# A minibinder for a cyanobacterial Hfq-related protein

The target is an Hfq-related domain-containing protein from Cyanophyceae.

Target sequence: MAITDFDTSLPSIRQVQNLIKQAAALDFKLVTGDLIKGRILWQDPDCICVVDENSQQITIWKSAIAYFKSVNG

Starting binder: GEEFEEEEEGLSAEDMERVRDLFENYADSLDNLARYALEQGESRAEARRELRALYRMFVRSIRRMRMPPAARRVLLRQFRRHYRRLLRRLA

Predicted complex (target, then binder):
Amino acid sequence: MAITDFDTSLPSIRQVQNLIKQAAALDFKLVTGDLIKGRILWQDPDCICVVDENSQQITIWKSAIAYFKSVNG
Amino acid sequence: GEEFEEEEEGLSAEDMERVRDLFENYADSLDNLARYALEQGESRAEARRELRALYRMFVRSIRRMRMPPAARRVLLRQFRRHYRRLLRRLA
Repeated sequence: MAITDFDTSLPSIRQVQNLIKQAAALDFKLVTGDLIKGRILWQDPDCICVVDENSQQITIWKSAIAYFKSVNG
Repeated sequence: GEEFEEEEEGLSAEDMERVRDLFENYADSLDNLARYALEQGESRAEARRELRALYRMFVRSIRRMRMPPAARRVLLRQFRRHYRRLLRRLA
């Protein structure tokens, strides 16, 4: 049985892995309209955990993210 | 990431590569949490407690994934080894 649930060969999952390694500052736009600013601590198949500007850990369901982008200084 | 050094009978080279990639995701995430905790001035004991909580959550995630039993065994064994090494660094 092949490994299929969290396929790290997928570009989007690999992109997030790289952003975790880089501790990149990101903006997350949620489908609710909310904006979360922070860096990714970890991901699993369903979620991304972000630490925001107030050092609060926020676990976001991936399906709730409309888009995210790098913050250019 | 730590070197991934284990082989398991019954897994193709392709399956082993996927297991290695999964390992790197979880291992890098633990490393990042540990680094973040120390950057925030947390004690080593506090960092270890947070690592344990995340480690347990990741183990549950891995156990729920659809994968060959041999692949799961290799992944969990290598991930546990990494976690223990990281705890020693925070001792």

All structures and binding changes here are computer predictions, not measurements.

## Helix 1 and the target's strands

Q: In the starting binder, our first reference, helix 1 residue D15 grazes target I3, and R35 sits near the like-charged target R39. What does D15A/R35K do?

A: The mutant comes out level in the prediction. Neither new residue keeps a steady contact, suggesting that both positions are peripheral.

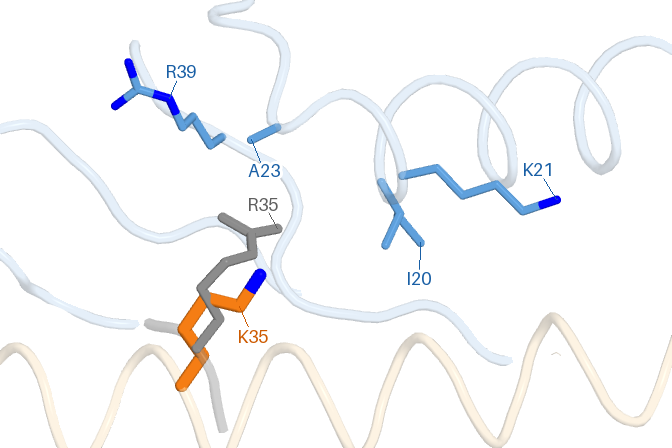
R35K near target K21 and R39, with the old side chain gray, the new one orange and target residues blue. Only one of the repeated predictions is pictured each time, with dashes for its possible hydrogen bonds; only those that persist from model to model count as bonds in the text.

Q: Binder N25, in helix 1, rests against target F6 and Q17 and hydrogen-bonds to Q43. How does N25H fare?

A: It comes out behind in the prediction, with no reliable placement. Histidine may fail to reproduce asparagine's hydrogen bond.

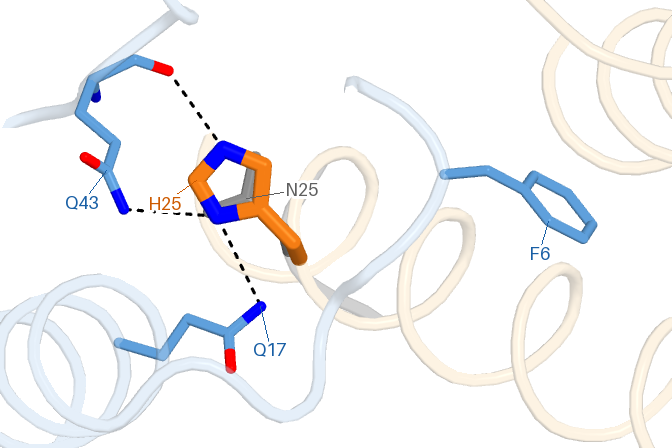
N25H beside target F6, Q17 and Q43.

Q: Binder S29, one turn along, touches target W42, while R35 neighbors target R39. What about S29F/R35D?

A: The prediction puts it behind and leaves its position uncertain. Phenylalanine may crowd W42, though either edit could be responsible.

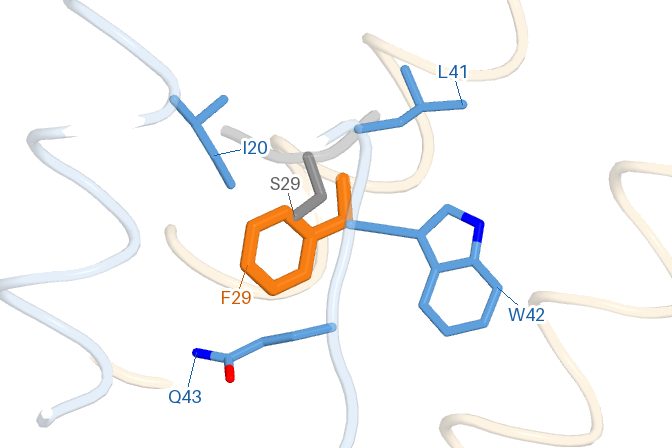
S29F near target L41 and W42.

Q: Binder Y36 lies against target R39, L41 and V51 and hydrogen-bonds to S55, while loop residue M65 touches target D5, F6 and P45. What follows from Y36E/M65R?

A: This mutant falls behind in the prediction and has no dependable pose. Glutamate probably suits the nonpolar L41 and V51 poorly, but the edits are not tested separately.

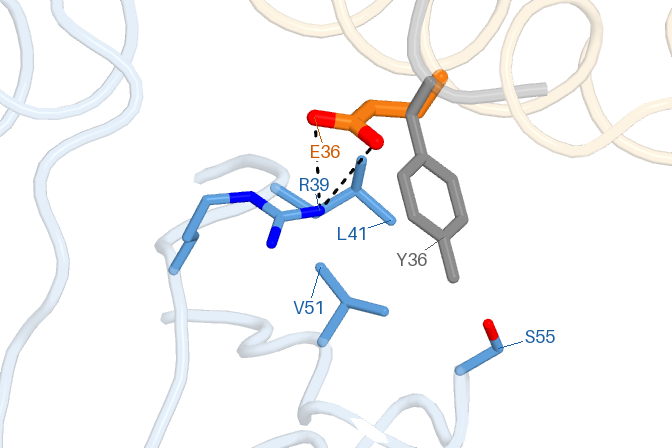
Y36E among target R39, L41, V51 and S55.

## Polar contacts and the binder's loop

Q: Binder D28, in helix 1, forms a salt bridge with target K21, and loop residue P68 brushes target A2 and I3. Does D28G/P68R change anything?

A: It comes out about even in the prediction. Its placement is uncertain, so this is weak evidence that the bridge is dispensable.

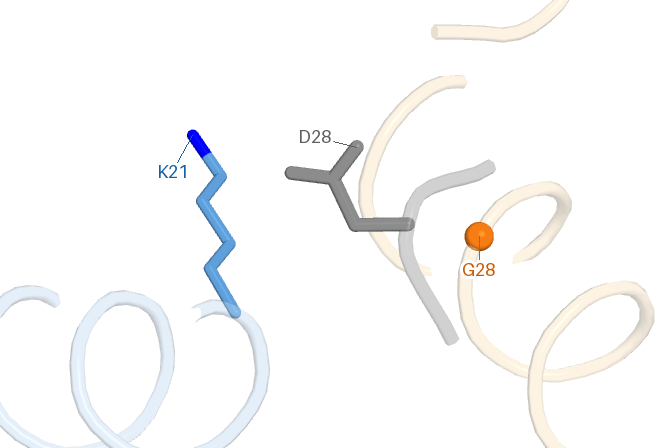
D28G opposite target K21.

Q: What does P68V do alone, at that light contact with target A2 and I3?

A: Again the prediction is level. No trustworthy pose emerges, so valine's contacts are unknown.

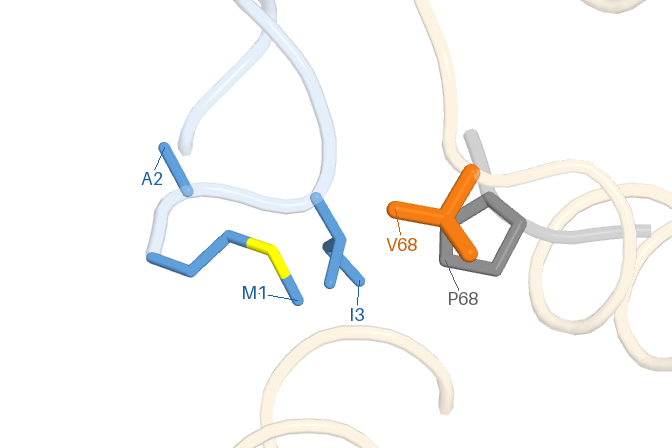
P68V beside target M1, A2 and I3.

Q: Binder N32 touches target I20 and hydrogen-bonds to the backbone of I40 and L41. Binder Y36 covers target L41 and V51 and, like binder Q40, hydrogen-bonds to target S55. How does N32D/Y36I/Q40L compare?

A: It comes out behind in the prediction, without a convincing pose. All three new side chains lack the old hydrogen-bond donors, which may matter, but no single edit can be blamed.

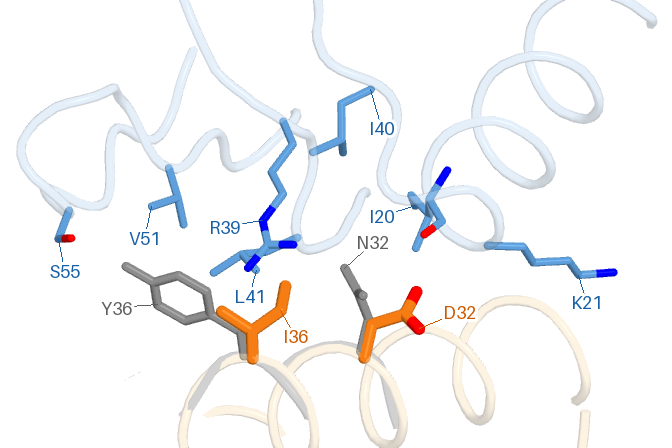
Y36I and N32D, laid onto the earlier design's pose, near target I40, L41 and V51.

Q: Binder D28 pairs with target K21, and loop residue M67 contacts target I3. What happens with D28S/M67S?

A: The mutant draws level in the prediction. S67 still reaches I3, S28 has no steady partner, and binder M65 loses target F6 and P45. The salt bridge appears optional here.

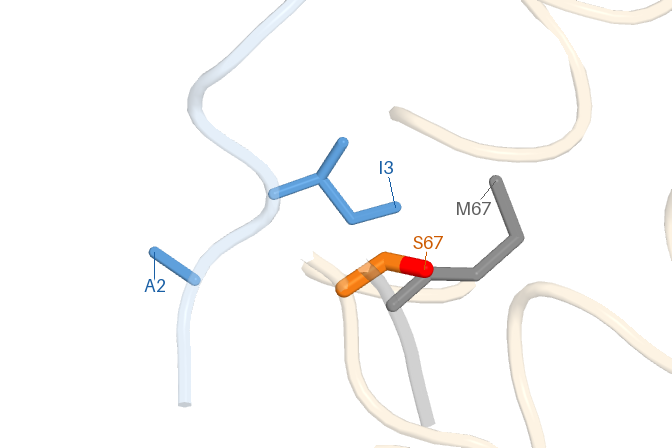
M67S near target A2 and I3.

Q: Binder R18, in helix 1, skims target A2, I3 and T8, while M65 touches target D5, F6 and P45. Where does R18Q/M65D land?

A: It comes out ahead in the prediction and becomes the reference. Q18 settles against target A2 and I3, hydrogen-bonding to the I3 backbone. D65 hydrogen-bonds to target T4 and the backbone of D5 and F6. Together they may secure the target's N-terminal loop, despite the like charges of D65 and D5.

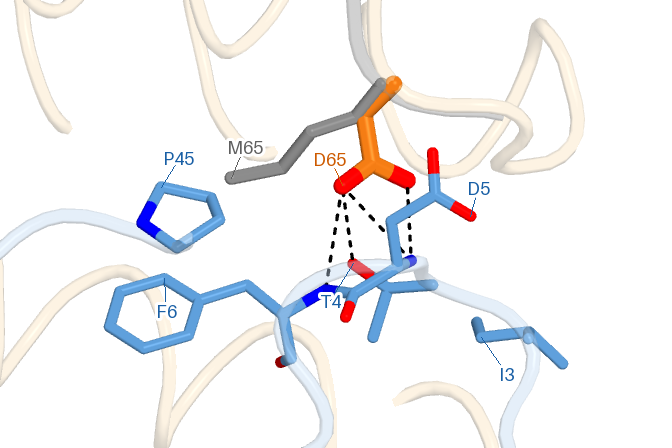
M65D beside target T4, D5 and F6.

Q: Binder D65 now hydrogen-bonds along target T4 to F6, and M67 touches target T4. What about D65V/M67L?

A: The prediction shows little difference, so the reference stays. V65 meets target F6, L67 has no steady contact, and binder Q18 loses its bond to target I3. New backbone hydrogen bonds from binder R64 and R66 to target T4 may compensate.

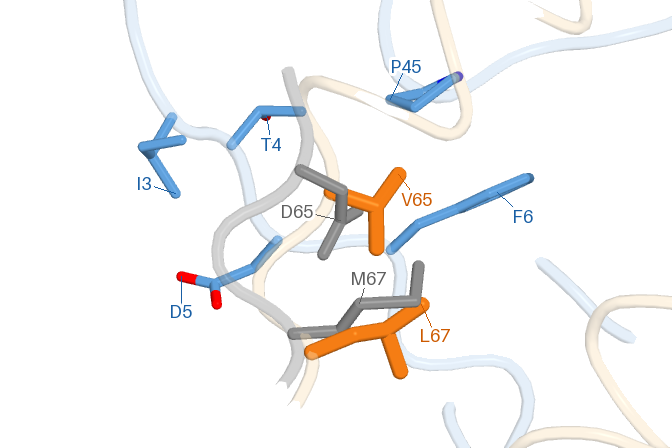
D65V and M67L near target T4, D5 and F6.

## The binding face of helix 1

Q: Binder N25 contacts target F6 and Q17 and hydrogen-bonds to Q43, including its backbone. How does N25W fare?

A: It comes out behind in the prediction, with no reliable pose. The large indole may not fit these surroundings.

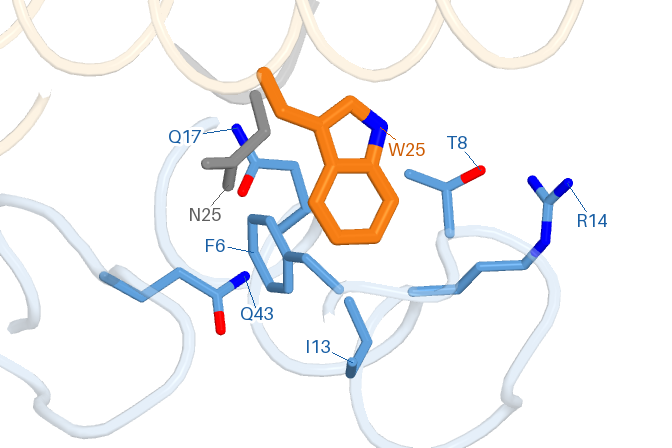
N25W near target F6, I13, Q17 and Q43.

Q: Binder Y36 rests on target L41 and V51 and hydrogen-bonds to the S55 backbone. What does Y36F do?

A: The prediction puts it ahead, and it becomes the reference. F36 keeps L41 and V51 and also lies against target S55 and Q57. Losing the hydroxyl probably lets the ring nestle closer, outweighing the hydrogen bond.

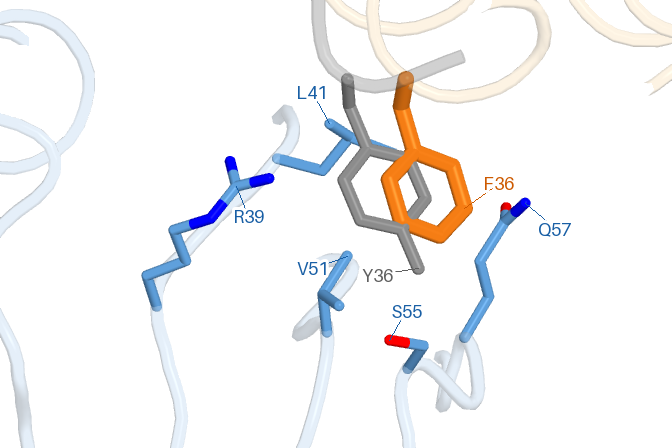
Y36F among target L41, V51, S55 and Q57.

Q: Binder L22 touches target T4 and F6, S29 touches target W42, and F58, in helix 2, meets target W42 and D44. What comes of L22F/S29T/F58M?

A: The mutant comes out far behind in the prediction and cannot be placed confidently. Added bulk on helix 1 or the lost ring beside W42 could each explain it.

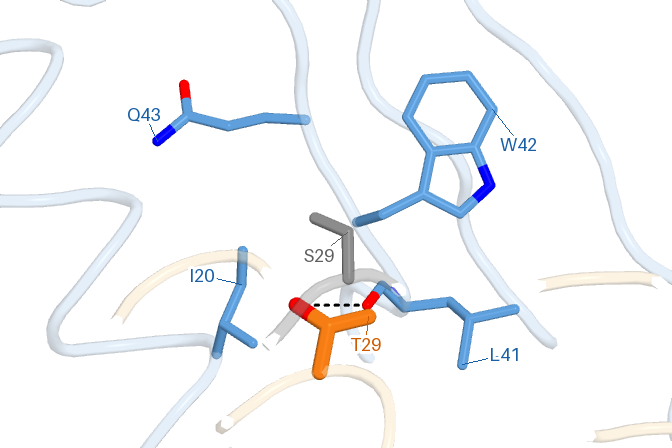
S29T near target L41 and W42.

Q: Binder L22 contacts target T4 and F6, F36 covers target L41, V51, S55 and Q57, and E39 grazes target R39. And L22K/F36I/E39R?

A: It comes out level in the prediction and is not kept. K22 hydrogen-bonds to target T4 and the F6 backbone, I36 retains only target V51, and binder R39 has no steady partner. The new bonds may offset the lost packing.

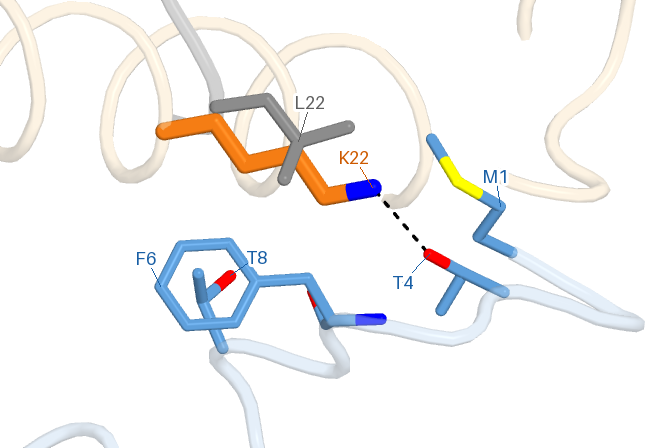
L22K beside target T4 and F6.

Q: In the F36 reference, binder N25 touches target F6 and hydrogen-bonds to the Q43 backbone. How does N25W do here?

A: It ends up behind in the prediction. W25 reaches target F6, T8, I13, Q17 and Q43, but binder D65 and R66 lose hydrogen bonds to the target's N-terminal backbone. Accommodating the ring may shift the binder.

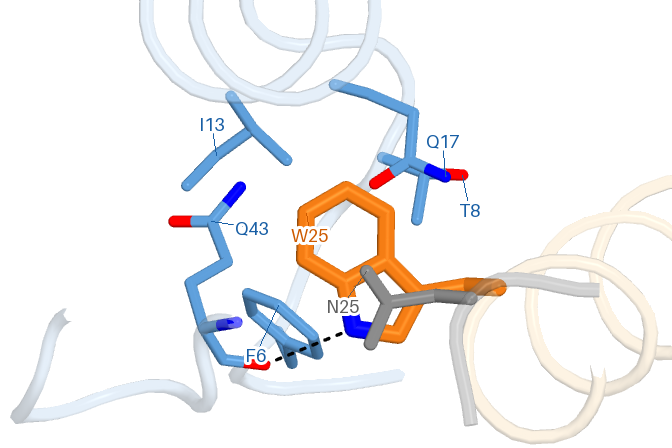
N25W among target F6, T8, I13, Q17 and Q43.

Q: With binder N25 against target F6 and Q43, and S29 against target W42, what does N25W/S29G do?

A: It comes out far ahead in the prediction and becomes the reference. W25 lies across target F6, T8, I13, R14 and Q17, while G29 only brushes target L41 and W42. Binder D28 regains its bridge to target K21. Since N25W alone falls behind, S29G makes the difference, perhaps by giving the helix room to seat the tryptophan. S29G alone is untested.

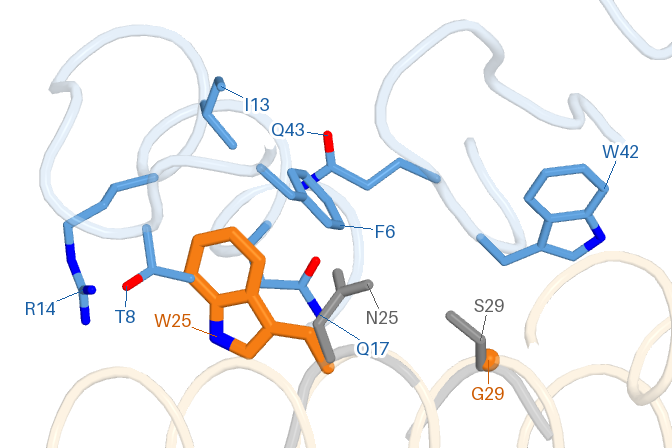
N25W and S29G near target F6, I13, Q17 and W42.

## The rim and helix 2

Q: Binder loop residue E9 has no steady target contact, and D15 touches target I3. Does E9A/D15A matter?

A: The prediction stays level, and the reference stands. A9 remains unengaged and A15 still touches I3, so neither charge seems needed.

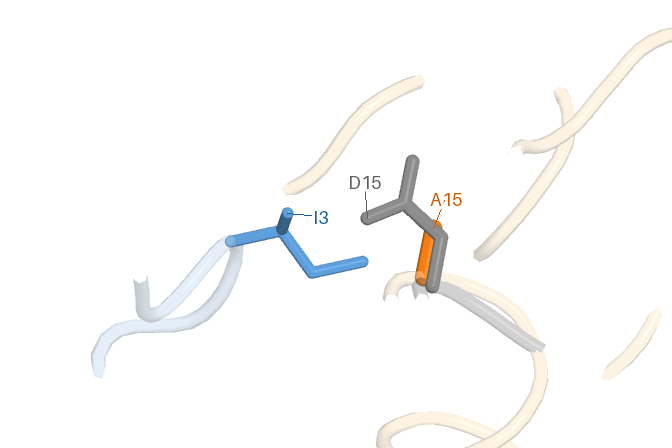
D15A beside target I3.

Q: Binder D28 pairs with target K21. In helix 2, L51 has no steady target contact and M57 rests on target W42. How does D28E/L51V/M57R compare?

A: This mutant comes out ahead in the prediction and becomes the reference. E28 keeps the bridge and hydrogen-bonds to target Q17. R57 stays against W42 and forms a salt bridge with target D44, while V51 remains unengaged. The added polar contacts probably help, though no edit is isolated.

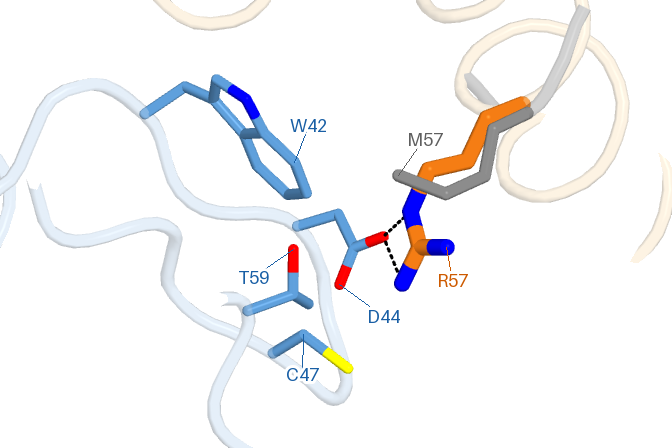
M57R beside target W42 and D44.

Q: Binder E28 engages target Q17 and K21, and G29 lightly touches target L41 and W42. What about E28Q/G29R?

A: The prediction places it far behind, with no credible pose. Glutamine cannot form the salt bridge, and arginine probably crowds a tight spot.

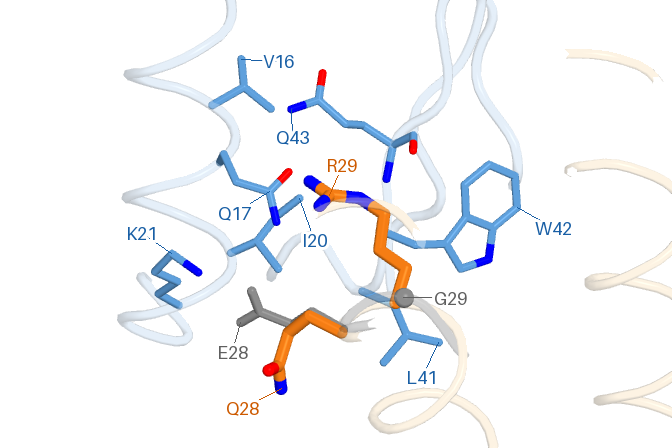
E28Q and G29R, laid onto the earlier design's pose, near target Q17, K21 and W42.

## What the target wants

The best design carries R18Q/N25W/D28E/S29G/Y36F/L51V/M57R/M65D. It comes out far ahead of the start in the prediction, with a confidently modelled interface.

Final binder: GEEFEEEEEGLSAEDMEQVRDLFEWYAEGLDNLARFALEQGESRAEARREVRALYRRFVRSIRRDRMPPAARRVLLRQFRRHYRRLLRRLA

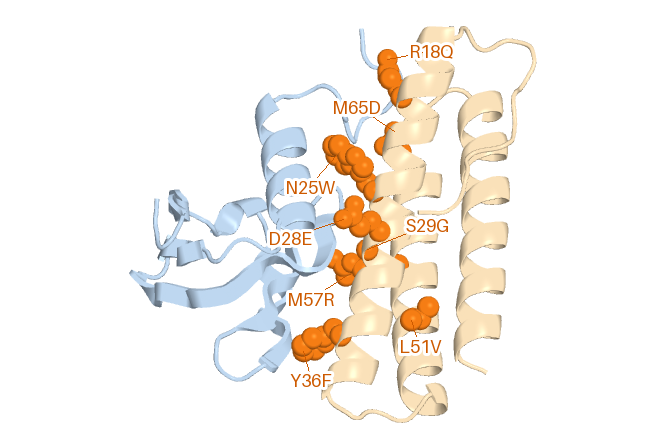
The final complex, with the target pale blue, the binder pale orange and side chains that differ from the start as orange spheres.

On binder helix 1, the predictions favor tryptophan at 25, across target F6, T8, I13, R14 and Q17, when paired with glycine at 29. They prefer phenylalanine to tyrosine at 36, over target L41 and V51. The best design also keeps N32 hydrogen-bonded to the target L41 backbone, with binder L54 and F58 against target W42.

Around this core, the favored combinations place glutamate at binder 28 opposite target Q17 and K21, and arginine at 57 beside target W42 and D44. Binder Q18 and D65 hydrogen-bond to the target's N-terminal backbone, although that region tolerates other arrangements.

The predictions argue against histidine at binder 25, or tryptophan there while S29 remains. Enlarging position 29 also looks risky: every mutant that does so falls behind, though always alongside other edits.